The starting design was an antibody Fv modelled against a Cro/C1-type helix-turn-helix DNA-binding domain-containing protein from Treponema.

Starting design: VH: QVQLVQSGAEVKKPGASVKVSCKGSGYTFDKYVYHWVRQAPGQRLEWIGEILASYGETKYNQKFKGRVTLTVDISASTAYMELSSLRSEDTAVYYCARSLSPTDPRTLGIWGQGTLVTVSS VL: DVVMTQSPLSLPVTPGEPASISCRSSQSLVIDEDDLYLNWYLQKPGQSPQLLIYGVSNRASGVPDRFSGSGSGTDFTLKISRVEAEDVGVYYCMQTFQIPRTFGQGTKVEIK

Target: MKMKSCTRNNYSEFIEFEIQDVVSKNVKRCVAQSGYTAEELSYRTNLSVATINRLKAGQNLSFHSLSALADALGKDWRVFFA

In silico complex, binder last:
């Protein structure tokens, strides 16, 4: 549902959920296509398995973690937001 | 019992190569990352590189890139480090180490006994 | 390369007394609560190194609870609450944040 006028807090929370959902779906798809397990991704990215799992859930995103994942998967980072 | 057993001491001349073996036992070999670390007399530990056994994927200290090759033979449960173009400053004890767990590939949990490599003319 | 600097480099101790070893890194080794890139190793005389602490503060299996690790950012500490004779050796910190992985100079702990 699109509201014509939102408070900053309500609109911000809506955008956050949308971003989390988009990133979660795209990260899961890219990871599945790679065939790598979480352990193998942890090796390739130098990130913990816990961080890999948070990225697949679209949570606690950072420039460091997303860039490490994109590099390890050989993907353009923009695919995570498509 | 989980252990890593390395090949015996080597004496080499400058310009030669050395290949050190590291045999794992008591666990499933291909689940882990194998690190190589050396210690020259009186010096700190120096990381050489690592290899993910299941994929054969390596990461090297650039200081040794071009002279070091890490490999594994999963069927023999053995990791290898080959260092070429040896110099006298390569004289050191060389250690292999297995990662702590399949989920922690960066922590050196189990260490081999070390292999002394002496390079002298 | 990430430079790891330990102090002191030599630490004579009396058995039963506490000991503290400092390790500083040239870059932050803590990204978040799960990505902690600082480990501690002990090399006893004539032996291979052995893991003591991983992820800043987690004791490895079989390591007595008199050993503890702490720190954040670029400053880390290993403490031994009551030194025993078997604790002599060289202690190394190691960063795993970047390639190459790097160690501190070592701190030699010995009995006075």
């Amino acid at each position: 549902m699109k509201m014509k006028s939102c408070t900053r807090n309500n609109y911000s929370e809506f955008i956050e959920f949308e971003i989390q959902d988009v990133v979660s779906k795209n990260v899961k798809r890219c990871v599945a296509q790679s065939g790598y397990t979480a352990e193998e991704l942890s090796y390739r990215t130098n990130l913990s398995v816990a961080t890999i799992n948070r990225l697949k859930a679209g949570q606690n995103l950072s420039f460091h973690s997303l860039s490490a994942l994109a590099d390890a998967l050989g993907k353009d980072w923009r695919v995570f937001f498509a | 019992q989980v252990q890593l057993v390395q090949s015996g001491a080597e004496v080499k001349k400058p310009g030669a190569s050395v290949k050190v073996s590291c045999k794992g036992s008591g666990y499933t070999f291909d689940k882990y990352v194998y690190h190589w670390v050396r210690q020259a007399p009186g010096q700190r530990l120096e990381w050489i590189g690592e290899i993910l056994a299941s994929y054969g994927e390596t990461k090297y200290n650039q200081k040794f890139k071009g002279r070091v090759t890490l490999t594994v033979d999963i069927s023999a449960s053995t990791a290898y480090m080959e260092l070429s173009s040896l110099r006298s400053e390569d004289t050191a004890v060389y250690y292999c180490a297995r990662s702590l767990s399949p989920t922690d590939p960066r922590t050196l949990g189990i260490w081999g006994q070390g292999t002394l490599v002496t390079v002298s003319s | 390369d990430v430079v790891m600097t330990q102090s002191p480099l030599s630490l004579p101790v009396t058995p039963g007394e506490p000991a503290s070893i400092s390790c500083r890194s040239s870059q932050s080794l803590v990204i978040d609560e799960d990505d902690l890139y600082l480990n501690w190793y002990l090399q006893k005389p004539g032996q291979s190194p052995q893991l003591l602490i991983y992820g800043v503060s987690n004791r490895a299996s079989g390591v007595p609870d008199r050993f503890s690790g702490s720190g954040s950012g670029t400053d880390f500490t290993l403490k031994i609450s009551r030194v025993e004779a078997e604790d002599v050796g060289v202690y190394y910190c190691m960063q795993t944040f970047q390639i190459p992985r790097t160690f501190g100079q070592g701190t030699k702990v010995e009995i006075k």

All structures and outcomes here came from computed predictions of the interface, not from binding measurements. Antibody residues are marked HC (heavy chain) or LC (light chain) and numbered sequentially along each chain.

The heavy chain surrounded target Y43 with HC V33, E50, L52, E57, K59 and P105. HC R106 and LC Y37, T96, F97 and R101 converged on target N46, in the adjoining loop. Farther along, LC D35 hydrogen-bonded to target S48 and T51, and LC D34 paired with target R54.

The first variant was LC D35E+F97R. Besides the bonds from LC D35, the contacts at stake were those of LC F97, which rested against target H64 and bonded to target N46 through its backbone. Predicted affinity was essentially unchanged, and the starting design was retained. LC E35 preserved the hydrogen bonds, while LC R97 kept the backbone bond but left target H64, which LC I31 now touched. Similar acidic chemistry and a substitute contact may explain the tie.

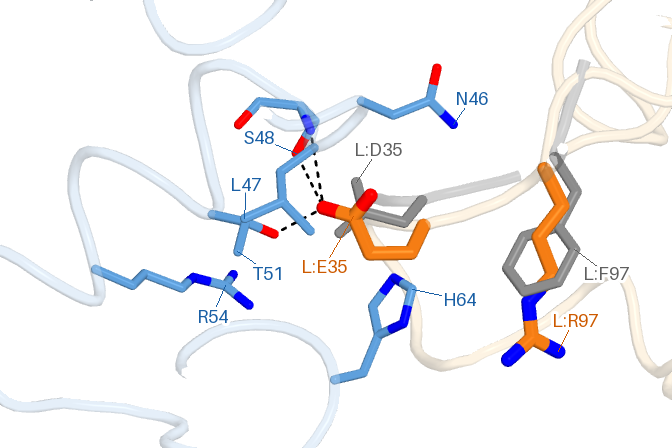
LC D35E+F97R near target N46, S48, T51 and H64, with old side chains gray, new ones orange and target residues blue. Dashes in these pictures mark polar contacts in a single prediction; the description keeps to bonds found in a majority of the models.

In LC D32N+F97W, an aspartate that only grazed target T51 became an amide, and the ring against target H64 grew larger. Predicted affinity increased, making this the best design so far. LC N32 hydrogen-bonded to target T51, and LC W97 kept the phenylalanine's contacts. Asparagine can donate as well as accept hydrogen bonds, which may suit a threonine hydroxyl, although this variant could not separate the replacements.

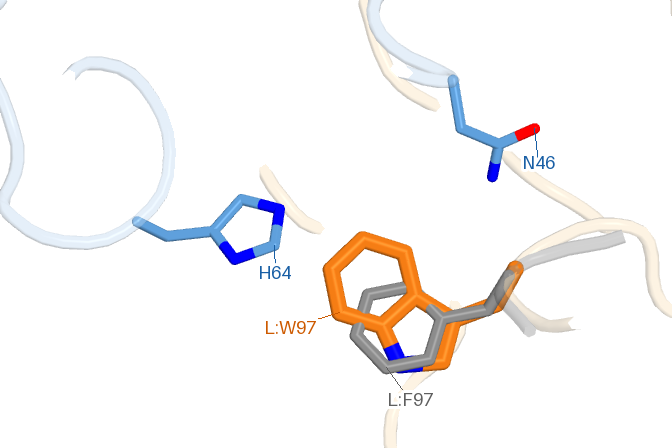
LC F97W beside target N46 and H64.

HC V33F put an aromatic ring in place of a small side chain lying against target Y43. The predicted effect was strongly negative, and valine stayed. The complex could not be modelled reliably, so the new contacts were unknown. Phenylalanine probably overfilled the crowded space around the tyrosine.

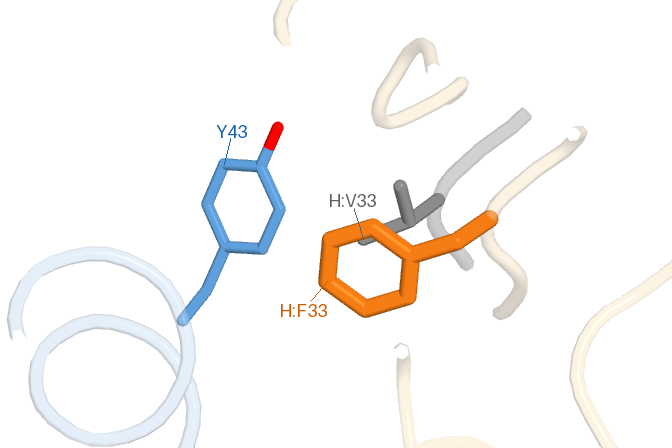
HC V33F next to target Y43.

LC A60Y+W97L changed an alanine with no consistent target contact and the tryptophan against target H64. The pair was predicted to diminish binding and was dropped. LC Y60 made no lasting contact either. LC L97 kept its backbone bond but lost target H64, which LC I31 picked up. A ring may fit the histidine better, but the earlier arginine variant had lost that contact without a net penalty, so an indirect cost of LC A60Y remained possible.

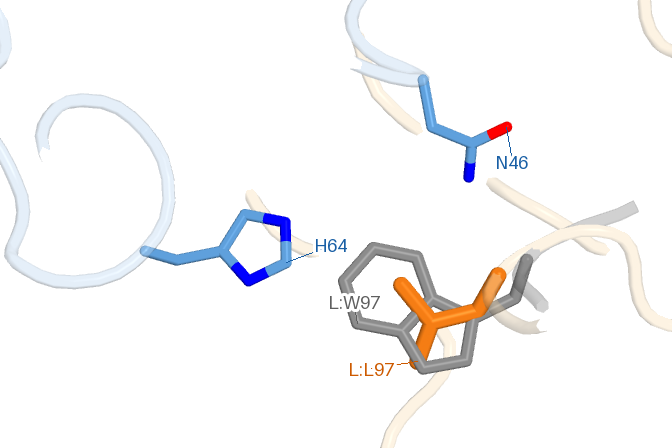
LC W97L with target N46 and H64.

LC I31L rearranged the branching of a residue that had no stable contact in the best design so far. It was predicted to boost binding and was carried forward. LC L31 settled against target H64. Leucine is the same size as isoleucine but branches farther from the backbone, so shape was the likely source of the gain.

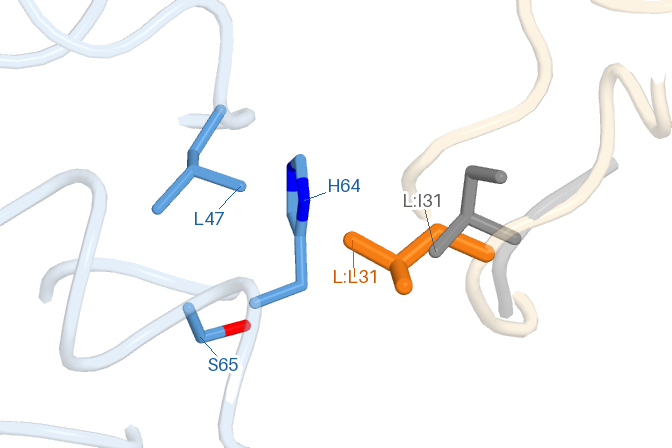
LC I31L near target L47, H64 and S65.

Nearby, LC E33P replaced a glutamate that was not consistently engaging the target. The predicted effect was neutral, and glutamate was kept. Proline found no regular partner, suggesting that this loop position tolerated both added rigidity and loss of charge.

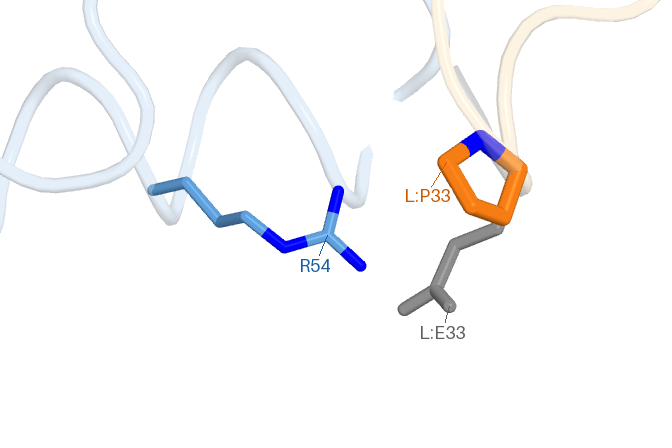
LC E33P and target R54.

HC T58S removed a methyl group from a residue that only brushed target Y43. Predicted affinity held level, leaving the design as it was. Serine was just as marginal a contact, so the methyl probably contributed little.

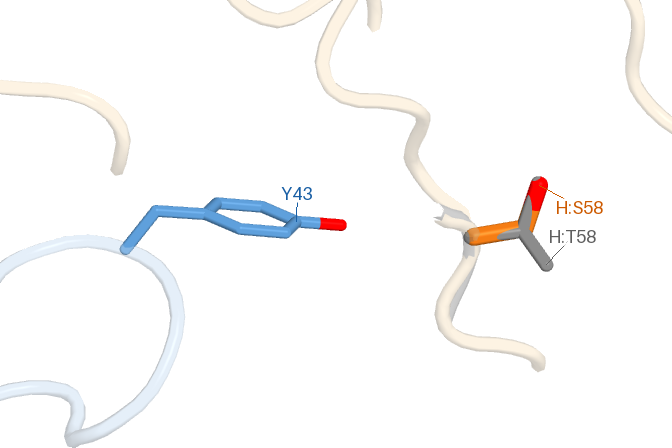
HC T58S alongside target Y43.

HC Y55R exchanged a tyrosine leaning on target Y36 for a long, positively charged side chain. The predicted effect was positive, and this became the best design so far. HC R55 lay against target Y36 and E40, formed a salt bridge with that glutamate, and hydrogen-bonded to the backbone of target G35. Arginine likely helped by adding a complementary charge while preserving packing.

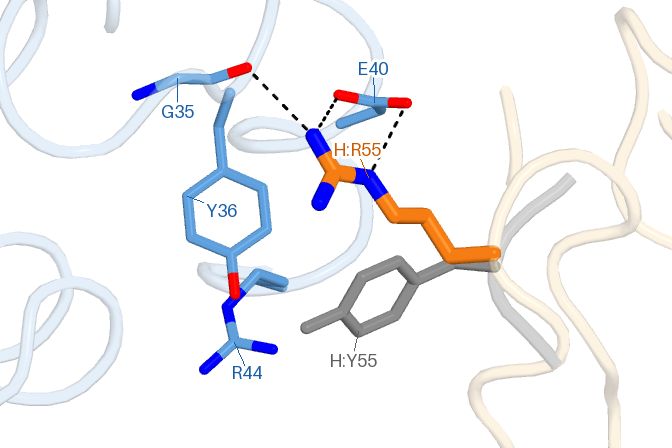
HC Y55R among target G35, Y36, E40 and R44.

HC R55K + LC D35I altered both that arginine, with its links to target G35, Y36 and E40, and the aspartate bonded to target S48 and T51. Predicted affinity decreased sharply, and neither replacement was kept. No dependable binding geometry emerged. Isoleucine's side chain cannot hydrogen-bond to hydroxyls, and lysine keeps the charge but lacks arginine's broad bonding group. Either loss, or both, could have been responsible.

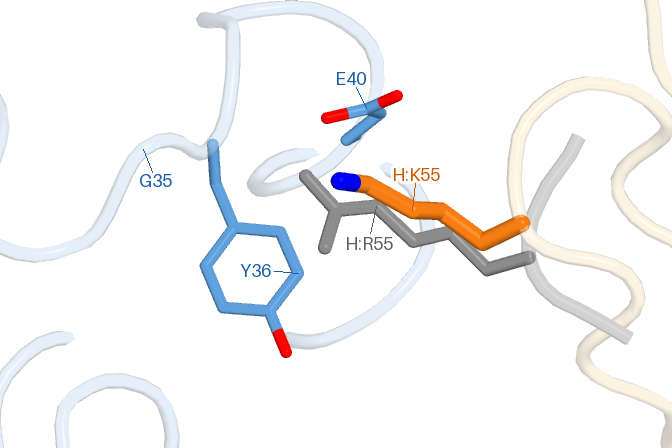
HC R55K with target G35, Y36 and E40.

Next came HC L52V + LC D34Y. The leucine had touched target E40 and Y43, while the aspartate had touched target A50 and formed a salt bridge with target R54. Predicted affinity decreased, so the variant was set aside. HC V52 no longer reached target E40, and HC R55 lost target G35 and Y36. LC Y34 lay against target A50 and R54 without a charge pair. Shorter reach and the missing salt bridge were both plausible costs, despite some new contacts elsewhere.

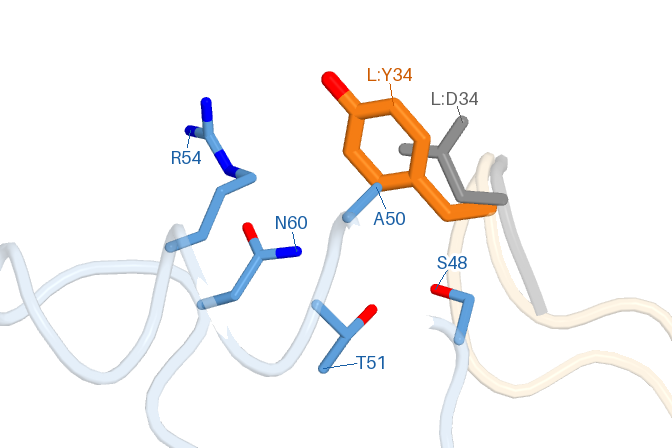
LC D34Y near target A50, T51 and R54.

LC T96Y enlarged a residue whose backbone bonded to target N46. Binding was predicted to stay about the same, and threonine remained. The bond survived, as a backbone interaction can when the side chain changes. HC P105 and R106 gained contacts, while HC T103 lost its own and HC R106 released the backbone of target S42. These shifts may have cancelled out.

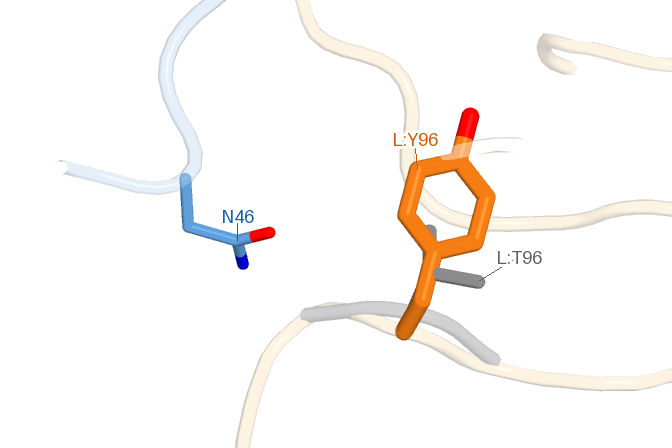
LC T96Y beside target N46.

HC E57R + LC D34N changed the acidic partners of target R44 and R54, respectively. The variant was predicted to diminish binding greatly and was discarded. HC R57 still touched target Y43 and R44 but brought positive charge close to the latter, while LC N34 retained only target A50. HC R55 and R106 also lost hydrogen bonds. Broken salt bridges plus repulsion were the likely cause, though each replacement's share was unknown.

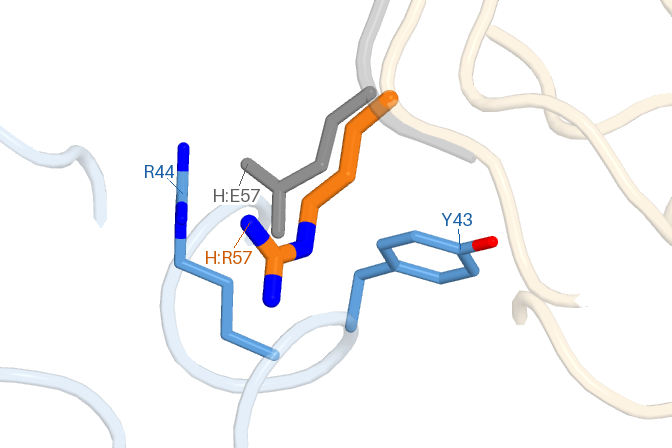
HC E57R with target Y43 and R44.

LC W97F restored the original ring where tryptophan contacted target H64 and, through its backbone, target N46. There was little change in predicted affinity, and tryptophan stayed. Phenylalanine made the same contacts. This suggested that LC D32N had supplied the earlier paired gain, although the surrounding design had since changed.

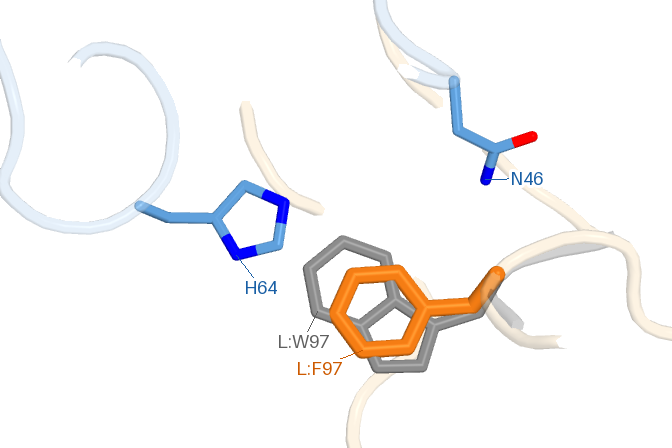
LC W97F next to target N46 and H64.

HC T103D + LC W97F combined that reversion with replacement of a threonine touching target E39 and V49. The predicted effect was negligible, and the pair was not adopted. LC F97 again preserved its contacts. HC D103 still met target V49 but placed a negative charge near target E39. The contacts did not explain why this carried no evident cost.

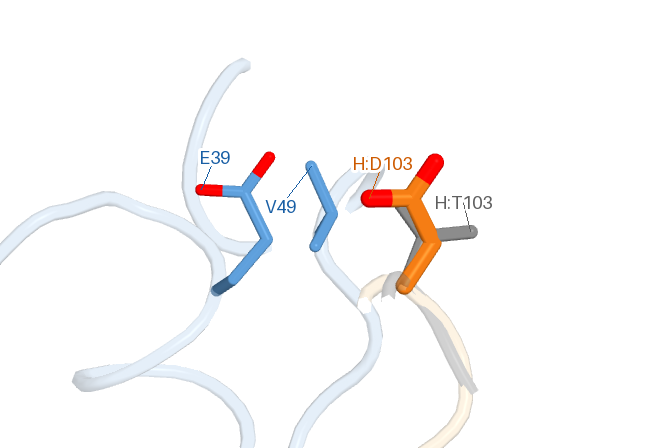
HC T103D near target E39 and V49.

HC E57Y + LC Q98T replaced the glutamate bonded to target Y43 and R44, along with a glutamine that skimmed target N46. The predicted effect was negative, and the best design so far stood. HC Y57 made only glancing contact with target Y36, Y43 and R44, LC T98 remained peripheral, and HC R55 and R106 lost hydrogen bonds. Loss of the salt bridge to target R44 would fit both variants that changed HC E57, though neither isolated it.

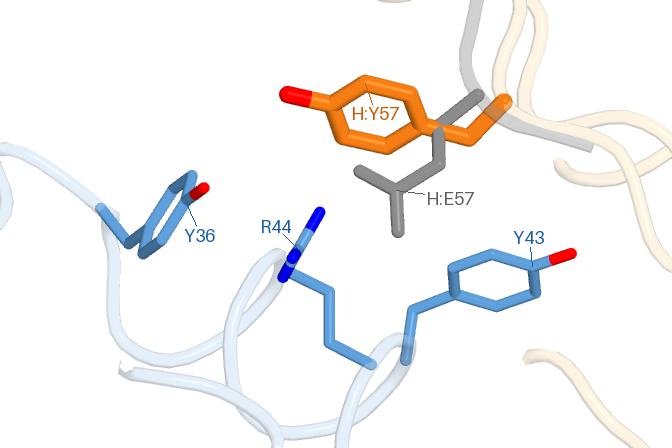
HC E57Y with target Y36, Y43 and R44.

The best design overall carried HC Y55R and LC I31L+D32N+F97W. Its predicted binding was far better than that of the start, and its interface was modelled with confidence. That model also showed HC S54 bonded to target E40 and LC E33 paired with target R54, although the proline variant suggested the latter pairing was dispensable.

Final design: VH: QVQLVQSGAEVKKPGASVKVSCKGSGYTFDKYVYHWVRQAPGQRLEWIGEILASRGETKYNQKFKGRVTLTVDISASTAYMELSSLRSEDTAVYYCARSLSPTDPRTLGIWGQGTLVTVSS VL: DVVMTQSPLSLPVTPGEPASISCRSSQSLVLNEDDLYLNWYLQKPGQSPQLLIYGVSNRASGVPDRFSGSGSGTDFTLKISRVEAEDVGVYYCMQTWQIPRTFGQGTKVEIK

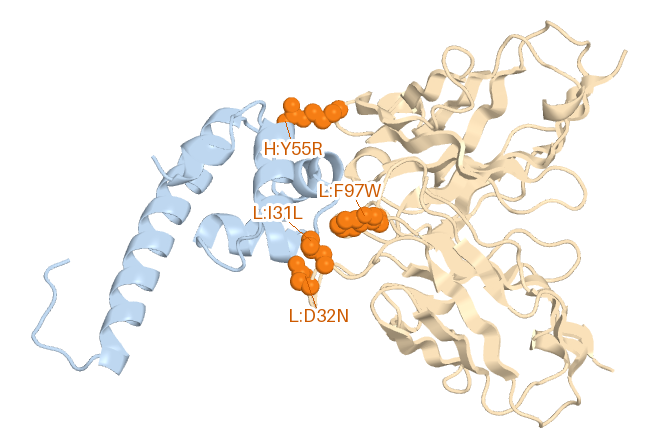
The whole final complex, with the target pale blue, the antibody pale orange and side chains that differ from the start as orange spheres.

Against this target, the predictions favored a close-fitting pocket around target Y43, hydrogen bonds to target N46, and complementary charges on either side. That meant arginine at HC 55 facing target E40, with acids at HC 57 and LC 34 facing target R44 and R54. Target S48 and T51 appeared to suit polar partners, namely an acid at LC 35 and asparagine at LC 32. At target H64, the predictions favored leucine at LC 31, with either phenylalanine or tryptophan at LC 97. They argued against a bulky ring at HC 33 and, on the less certain evidence of paired replacements, against shortening HC L52, making LC 35 hydrophobic, or removing or reversing the charge at HC 57 or LC 34.